The site on this EthD domain-containing protein from Cryptococcus poses a mixed chemical problem. Exposed hydrophobic side chains lie among basic residues and a proline-rich tail, so a partner has to cover greasy surface while accommodating charges and backbone groups that are otherwise content in water.

The target sequence is: MATAVTSVVKESTTPTKQFWTWIVLTRRKEDVSREEFAWHYHEIHPKLARRVPGLISYHQNLLCPTPGPESSIDSGFDACSEYTYVSEEAYAKATETEEWKELDRDSKEFIDMGHIVSFSVQSSVSWLPVPAQ

The starting design, a 74-residue minibinder, is: MVIVVNSAEAAAKVVEVGERRGYTVEWEVVDEEEGYTAVFLEGDPDLEETLEEVYEAVPEEDIVAVFPYAPRLR

Co-folded model of the target and the binder:
Amino acid sequence: MATAVTSVVKESTTPTKQFWTWIVLTRRKEDVSREEFAWHYHEIHPKLARRVPGLISYHQNLLCPTPGPESSIDSGFDACSEYTYVSEEAYAKATETEEWKELDRDSKEFIDMGHIVSFSVQSSVSWLPVPAQ
Amino acid sequence: MVIVVNSAEAAAKVVEVGERRGYTVEWEVVDEEEGYTAVFLEGDPDLEETLEEVYEAVPEEDIVAVFPYAPRLR
Repeated sequence: MATAVTSVVKESTTPTKQFWTWIVLTRRKEDVSREEFAWHYHEIHPKLARRVPGLISYHQNLLCPTPGPESSIDSGFDACSEYTYVSEEAYAKATETEEWKELDRDSKEFIDMGHIVSFSVQSSVSWLPVPAQ
Repeated sequence: MVIVVNSAEAAAKVVEVGERRGYTVEWEVVDEEEGYTAVFLEGDPDLEETLEEVYEAVPEEDIVAVFPYAPRLR
């Protein structure tokens, strides 16, 4: 039984398509400051990511405290990254490329590679921005 | 932003819109079987006006997805 919420395609201008997204939670290496991590994450890593064949979207999320008490939950992570491909096969092909390997090597410069949580997800866009006519 | 379309003709129209509006534009075929092309528009855009123009130029059935979070251009 399909229980998925479906956007009304007739009102949306885009057919629903599932993409493949790798979501990864990371934290800085012990000897990397929060400022250095953020700089590398925003200034270095995406320049390598954009070279990876097949990568459609790279969404970078630096984790920040939930509004409210400053002592809100410490997740133990510094970033949540989203890498989107047309399919899992596209991702698998990408991992065989030198561009992906360079990106992976760069991760080792600022990310604690022993403390990673990741998810492979089927992602879809339920609504596309539709400008008023 | 990234606009994924399902034909070369649709991709060409998105490229034309992006170039006319001053974006740096690149594209990549991301699924040869389905014919999907991702068109990357990088710049300091008015996203709403740009999307309005894209939807005017490209049949809606040809637009597969829009992602506001593009990797930086290659």

All structures and outcomes here are predictions from a structural model, plausible but never measured.

At the outset, the binder's sheet lies against target F19, I56 and V86, its second helix meets target P129 and P131, and its C-terminal loop reaches target R50. Each step modifies the best design so far, and only improvements are carried forward.

## Step 1: E52->R/R72->D

Binder E52 rests on target P131, while binder R72 sits against the like charge of target R50. The predicted verdict on this pair is neutral for binding. The new arginine keeps the proline contact and hydrogen bonds to the backbone of target A132, and the aspartate moves to target P46 and K47. Contacts also shift elsewhere, so gains and losses may cancel.

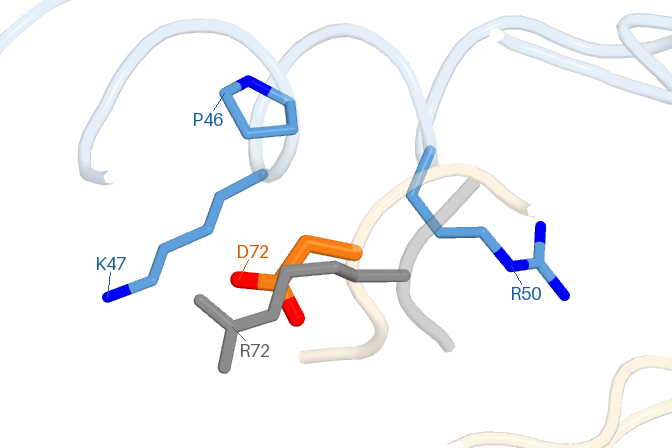
R72->D near target P46, K47 and R50, with the old side chain gray, the new one orange and target residues blue. Here and below, any dashes link polar atoms that lie close in one sampled model; a bond that most other predictions lack is treated as absent in the text.

## Step 2: E56->L

Binder E56, on the second helix, has no steady contact with the target. My guess from the model is that E56->L leaves binding unchanged. Leucine finds no partner either, so its hydrophobic surface probably goes unused.

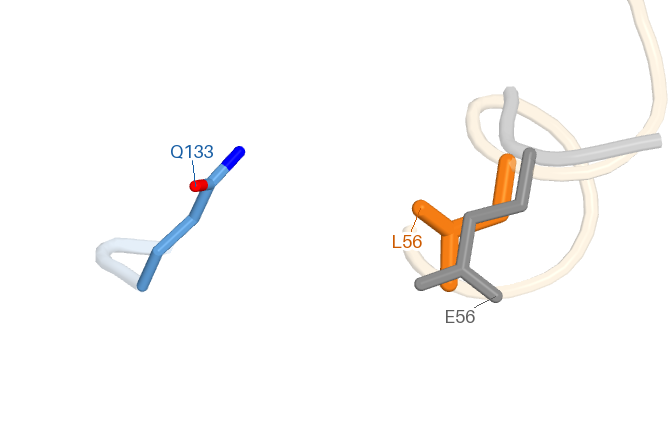
E56->L, shown with target Q133.

## Step 3: Y55->F/A65->P

Binder Y55 hydrogen bonds to the backbone of target P129, and binder A65, in the fourth strand, touches target F19. The prediction for the pair: a worse binder. No reliable binding geometry emerges. Phenylalanine lacks the bonding hydroxyl and proline can disrupt a strand, so either could be responsible.

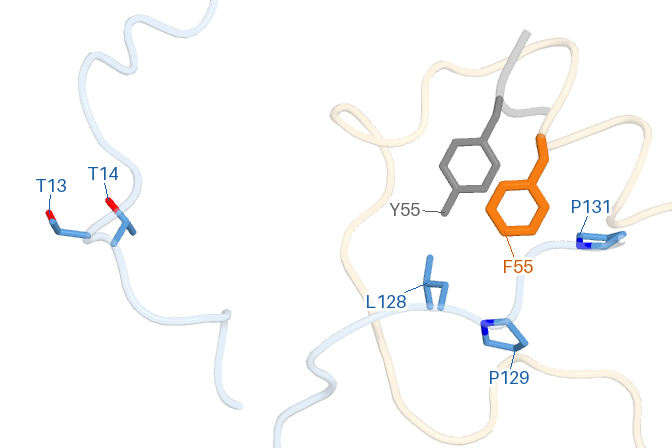
Y55->F among target residues including L128, P129 and P131.

## Step 4: F67->I

From the fourth strand, binder F67 nestles among target F19, I56, S57, T84 and V125. When F67->I is applied, contact with the target is expected to weaken. The binder can no longer be placed with confidence, perhaps because a smaller, branched side chain cannot span the patch the ring covers.

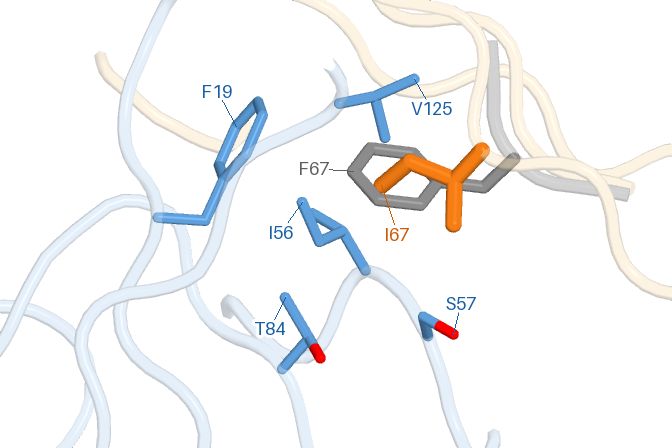
F67->I amid target F19, I56, S57, T84 and V125.

## Step 5: F40->D/P71->I

Binder F40, in the third strand, leans on target I56, whereas binder P71 has no steady partner. If we introduce these substitutions, we should see looser predicted binding. The docking becomes uncertain. Burying a carboxylate against isoleucine would be costly, but losing proline could also loosen the binder's terminal loop.

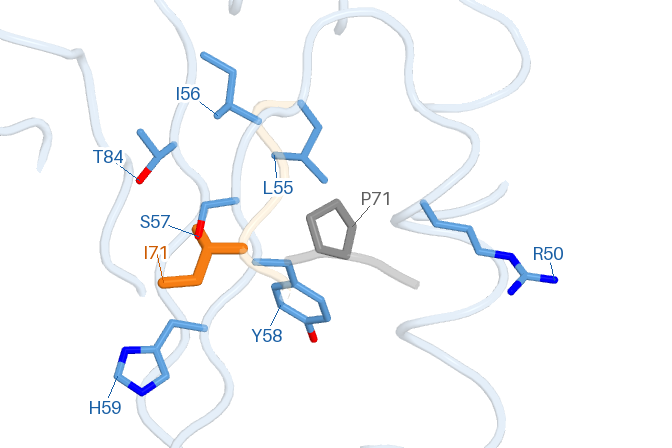
P71->I laid onto the earlier design's pose, near target residues including L55, I56, S57 and Y58.

## Step 6: E56->D

This substitution shortens binder E56, which has no lasting target contact, and keeps its charge. The computed verdict is neutral for binding. Aspartate also stays unengaged, and although binder V30 picks up target V86 and binder P71 picks up target L55, these additions apparently count for little.

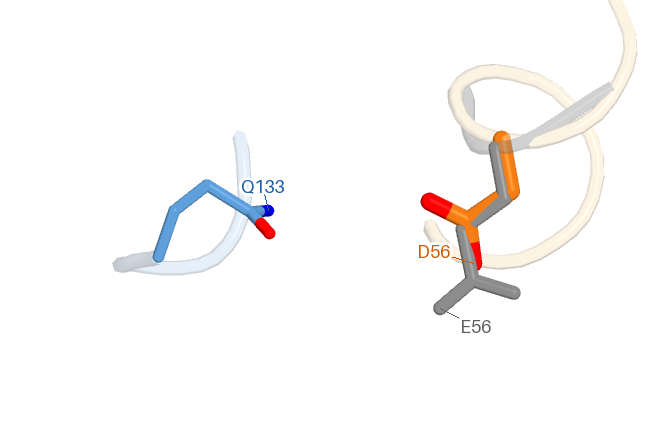
E56->D, shown with target Q133.

## Step 7: I63->E/R74->E

Both are loop positions: binder I63 grazes target L128, and binder R74 lies against target R51. My expectation is that the two glutamates weaken binding. The model settles on no clear arrangement. A charge beside the target's leucine may be unwelcome, though I cannot separate that from losing the arginine.

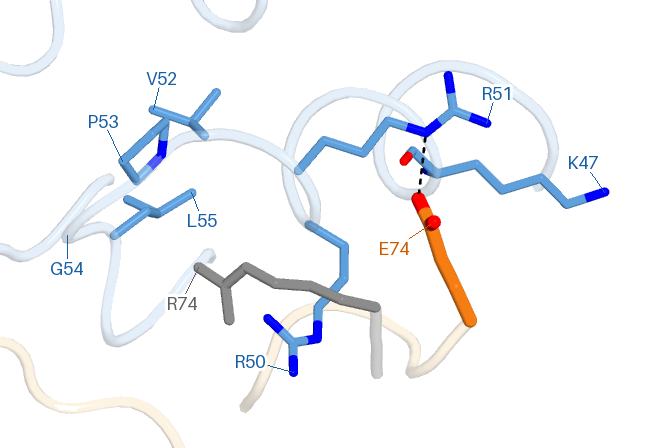
R74->E near target residues including K47, R50 and R51.

## Step 8: F40->Q/Y69->F

Binder F40 covers target I56, and binder Y69, in the terminal loop, brushes target S57, Y58 and H59. The modelled result: a worse binder. Its placement is unreliable. Glutamine gives up aromatic packing and phenylalanine gives up a hydroxyl, and either loss might matter.

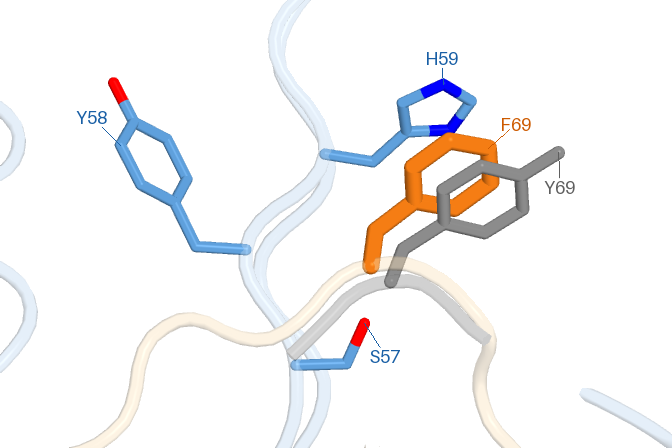
Y69->F beside target S57, Y58 and H59.

## Step 9: Y69->N

Here binder Y69 changes alone, testing its light contact with target S57 through H59. When asparagine replaces it, predicted binding weakens. No well-defined complex results, which suggests that a short polar group cannot stand in for the ring and its reach.

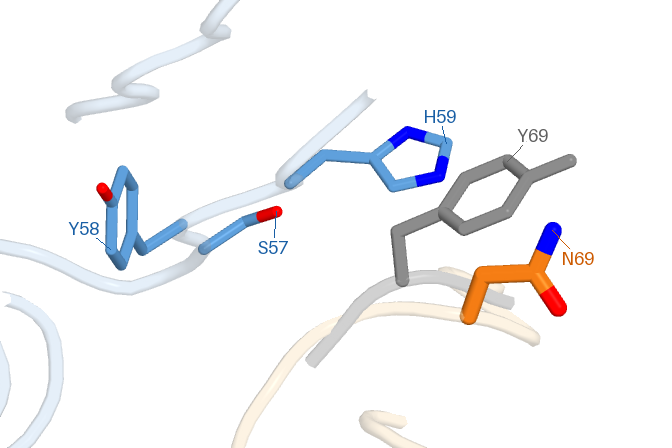
Y69->N beside target S57, Y58 and H59.

## Step 10: Y69->R

The same binder tyrosine, skimming target S57 through H59, now becomes long and cationic. With Y69->R, we can expect looser binding. The geometry is again uncertain. Repulsion from target R50 is possible, but loss of the tyrosine ring would account for both this and the asparagine result.

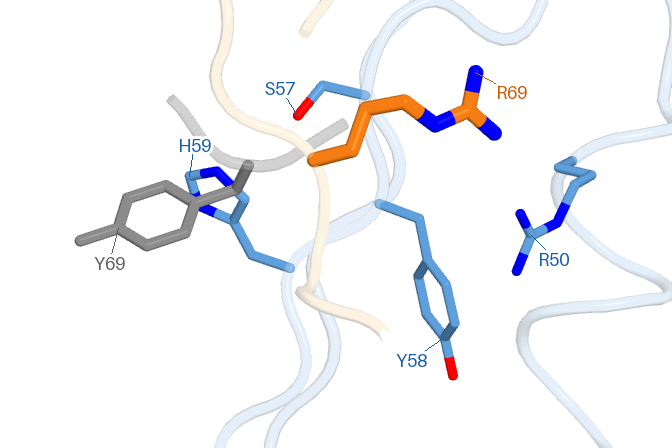
Y69->R with target R50, S57, Y58 and H59.

## Step 11: E52->V

Binder E52 meets target P131 from the second helix. For valine here, the predicted verdict is neutral. It keeps that contact, and binder P71 gains target L55. Glutamate, arginine and valine all reach the target's proline, so charge seems unimportant at this position.

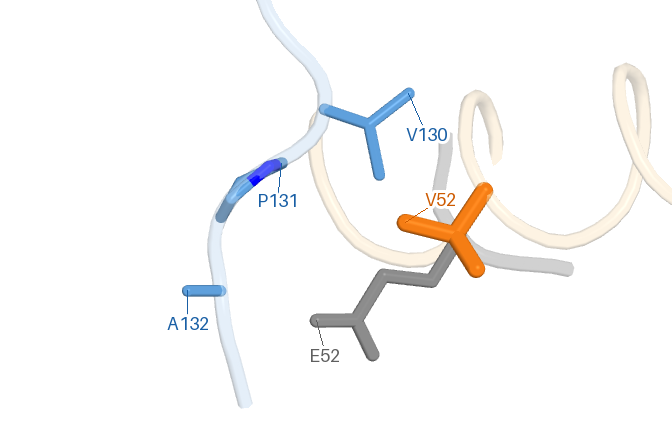
E52->V next to target V130, P131 and A132.

## Step 12: A70->S

Binder A70, in the terminal loop, makes only glancing contact with target Y58. My reading of the model is that A70->S strengthens binding, and it is carried forward. Serine touches that tyrosine just as lightly, while binder P71 gains target L55. That gain also appears in neutral steps, so the contacts do not explain the improvement.

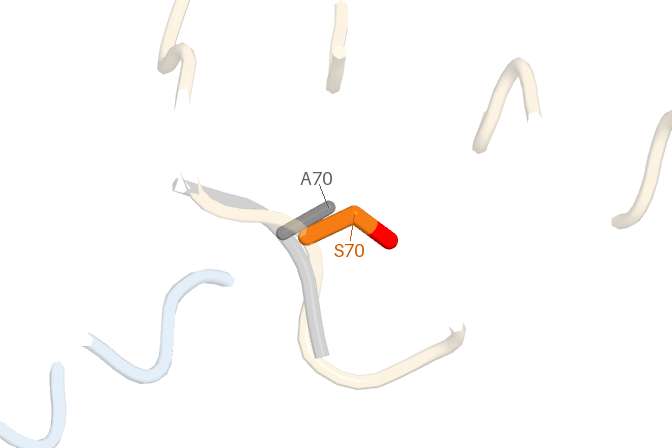
A70->S, with no target residue close enough to be drawn.

## Step 13: R72->E

In the best design so far, binder R72 lies along target R50 and hydrogen bonds to its backbone. The prediction for R72->E: a worse binder. No dependable docking remains. Those contacts may outweigh charge complementarity in this version of the loop; the aspartate tolerated earlier comes with a second substitution and without binder S70.

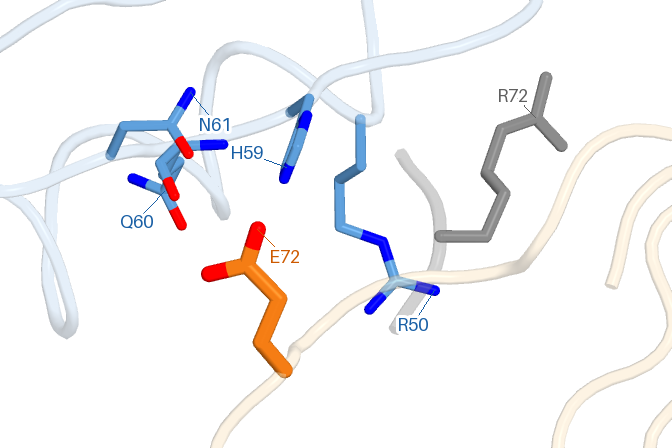
R72->E laid onto the earlier design's pose, with target R50, H59, Q60 and N61.

## Step 14: P71->W

Binder P71 now sits against target L55, I56 and S57. When P71->W is applied, the modelled interaction weakens. The binder's position becomes doubtful, plausibly because tryptophan removes proline's backbone restraint and fits this small seat poorly.

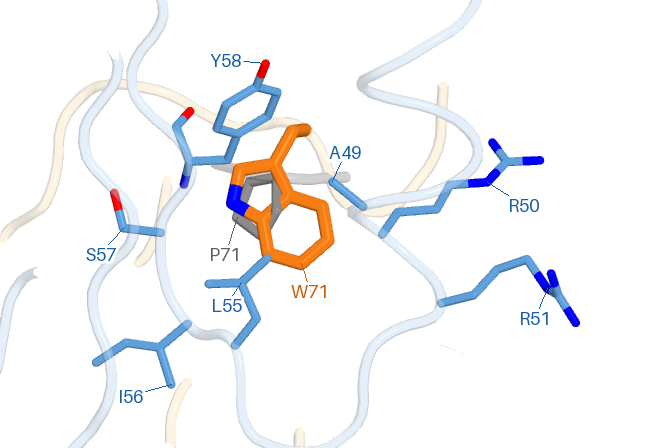
P71->W among target residues including R50, L55, I56 and S57.

## Step 15: D46->S/L51->W

In the best design so far, neither binder D46, in a loop, nor binder L51, on the second helix, holds a steady target contact. If we introduce both substitutions, we see tighter predicted binding, and both are kept.

The serine stays unengaged, but tryptophan reaches target P129. Binder Y55 regains its hydrogen bond to that proline's backbone, binder V64 meets target F19, and binder Y69 hydrogen bonds to target H59. An indole against a proline ring is an attractive explanation, although neither substitution is tested alone.

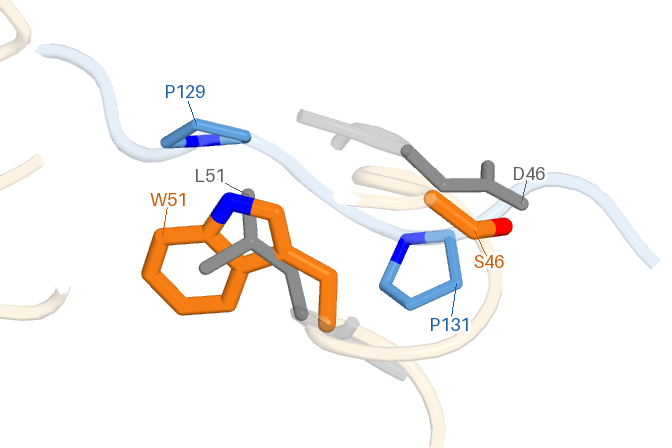
L51->W and D46->S, with target P129 and P131.

## Step 16: P71->Q

Glutamine replaces binder P71 in its seat on target L55, I56 and S57. The computed verdict is strongly destabilizing for binding. No convincing complex is found. Since a flexible polar residue and a bulky aromatic both fare badly, proline's compact, rigid shape is probably what counts.

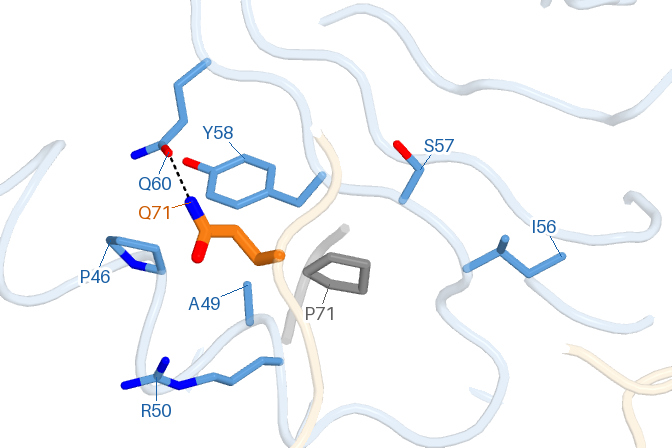
P71->Q near target residues including R50, I56, S57 and Y58.

## Step 17: G18->L

Binder G18 lies in the first helix, without steady target contact. My expectation from the model is that G18->L greatly strengthens binding, and it joins the best design so far.

Leucine does not engage the target either. Elsewhere, binder V4 gains target F19, and binder R74 loses a backbone hydrogen bond to target R50. I suspect an indirect effect: leucine favors a helix more than glycine does and may firm up the fold behind the sheet.

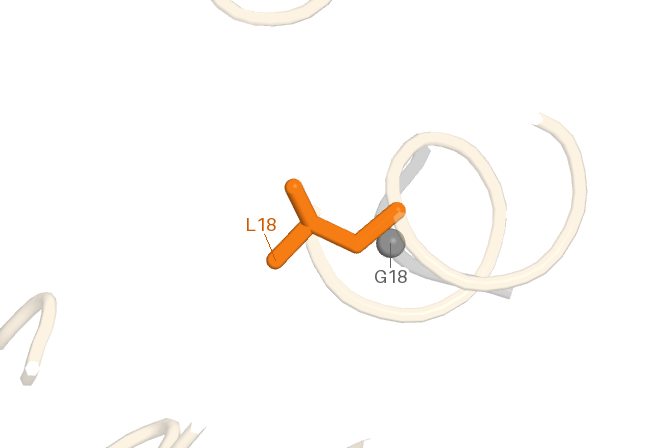
G18->L, with no target residue near enough to be drawn.

## Step 18: V2->I

Binder V2, in the first strand, touches target I56. The prediction for V2->I: a far worse binder. Isoleucine keeps that contact and adds target S57, but binder V64 leaves target F19. The backbone pairing of binder Y69 with target Y58 also goes, as does the hydrogen bond from binder R74 to target Q60. The extra carbon may wedge the surfaces apart.

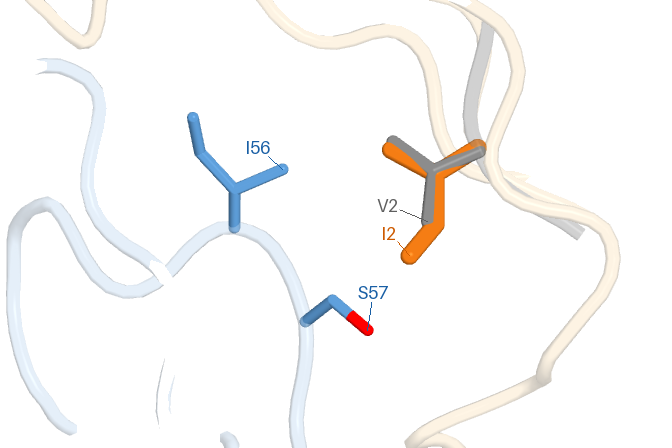
V2->I against target I56 and S57.

## Step 19: V66->L/P71->R

Binder V66, in the fourth strand, contacts target L128 and P129, while binder P71 rests on target L55 through S57. When both substitutions are applied, binding is expected to weaken sharply.

Leucine keeps valine's partners, but arginine lies on target R50 and L55, abandoning I56 and S57. Binder E52, V64 and R72 lose target P131, F19 and R50, respectively. Earlier steps make losing the proline my main suspect, though leucine may contribute.

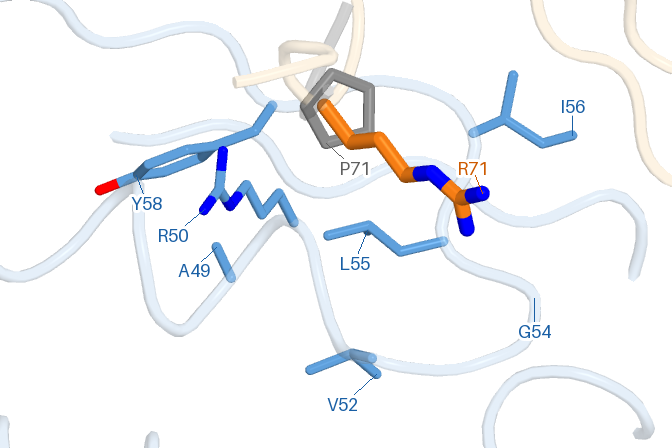
P71->R among target residues including R50, L55 and I56.

## What this target wants

The best design overall comes from step 17 and carries G18->L/D46->S/L51->W/A70->S. It is predicted to bind far better than the start, with a confidently modelled interface.

Its sequence is: MVIVVNSAEAAAKVVEVLERRGYTVEWEVVDEEEGYTAVFLEGDPSLEETWEEVYEAVPEEDIVAVFPYSPRLR

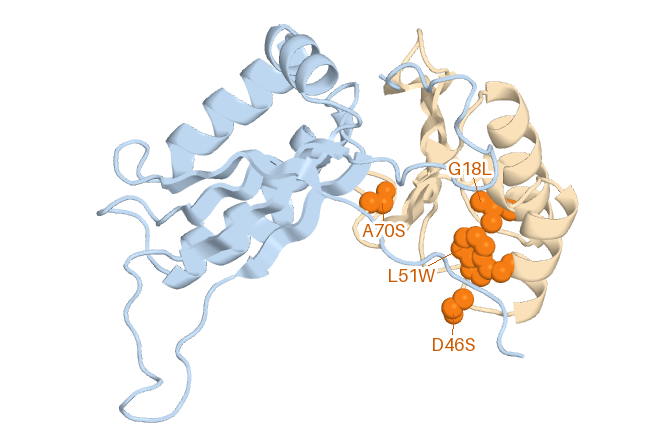
The final complex, with the target pale blue, the binder pale orange and side chains that differ from the start as orange spheres.

The predictions favor a closely fitted hydrophobic sheet over target F19 and I56, with an aromatic ring at binder 67, probably another at 40, and small nonpolar residues at 2, 4, 64 and 65. Along the target's tail, from L128 to P131, they favor binder W51, Y55 and V66, combining nonpolar packing with a hydrogen bond to backbone.

In the binder's terminal loop, they favor tyrosine at 69 to pair with target Y58 and H59, serine at 70, proline at 71 and probably arginine at 72. Behind the interface, leucine is preferred to glycine at binder 18, while positions 52 and 56 tolerate the replacements tried.

They argue against enlarging binder V2, replacing binder F67, Y69 or P71, putting polar groups over the hydrophobic patch, and adding acids merely because target arginines are nearby.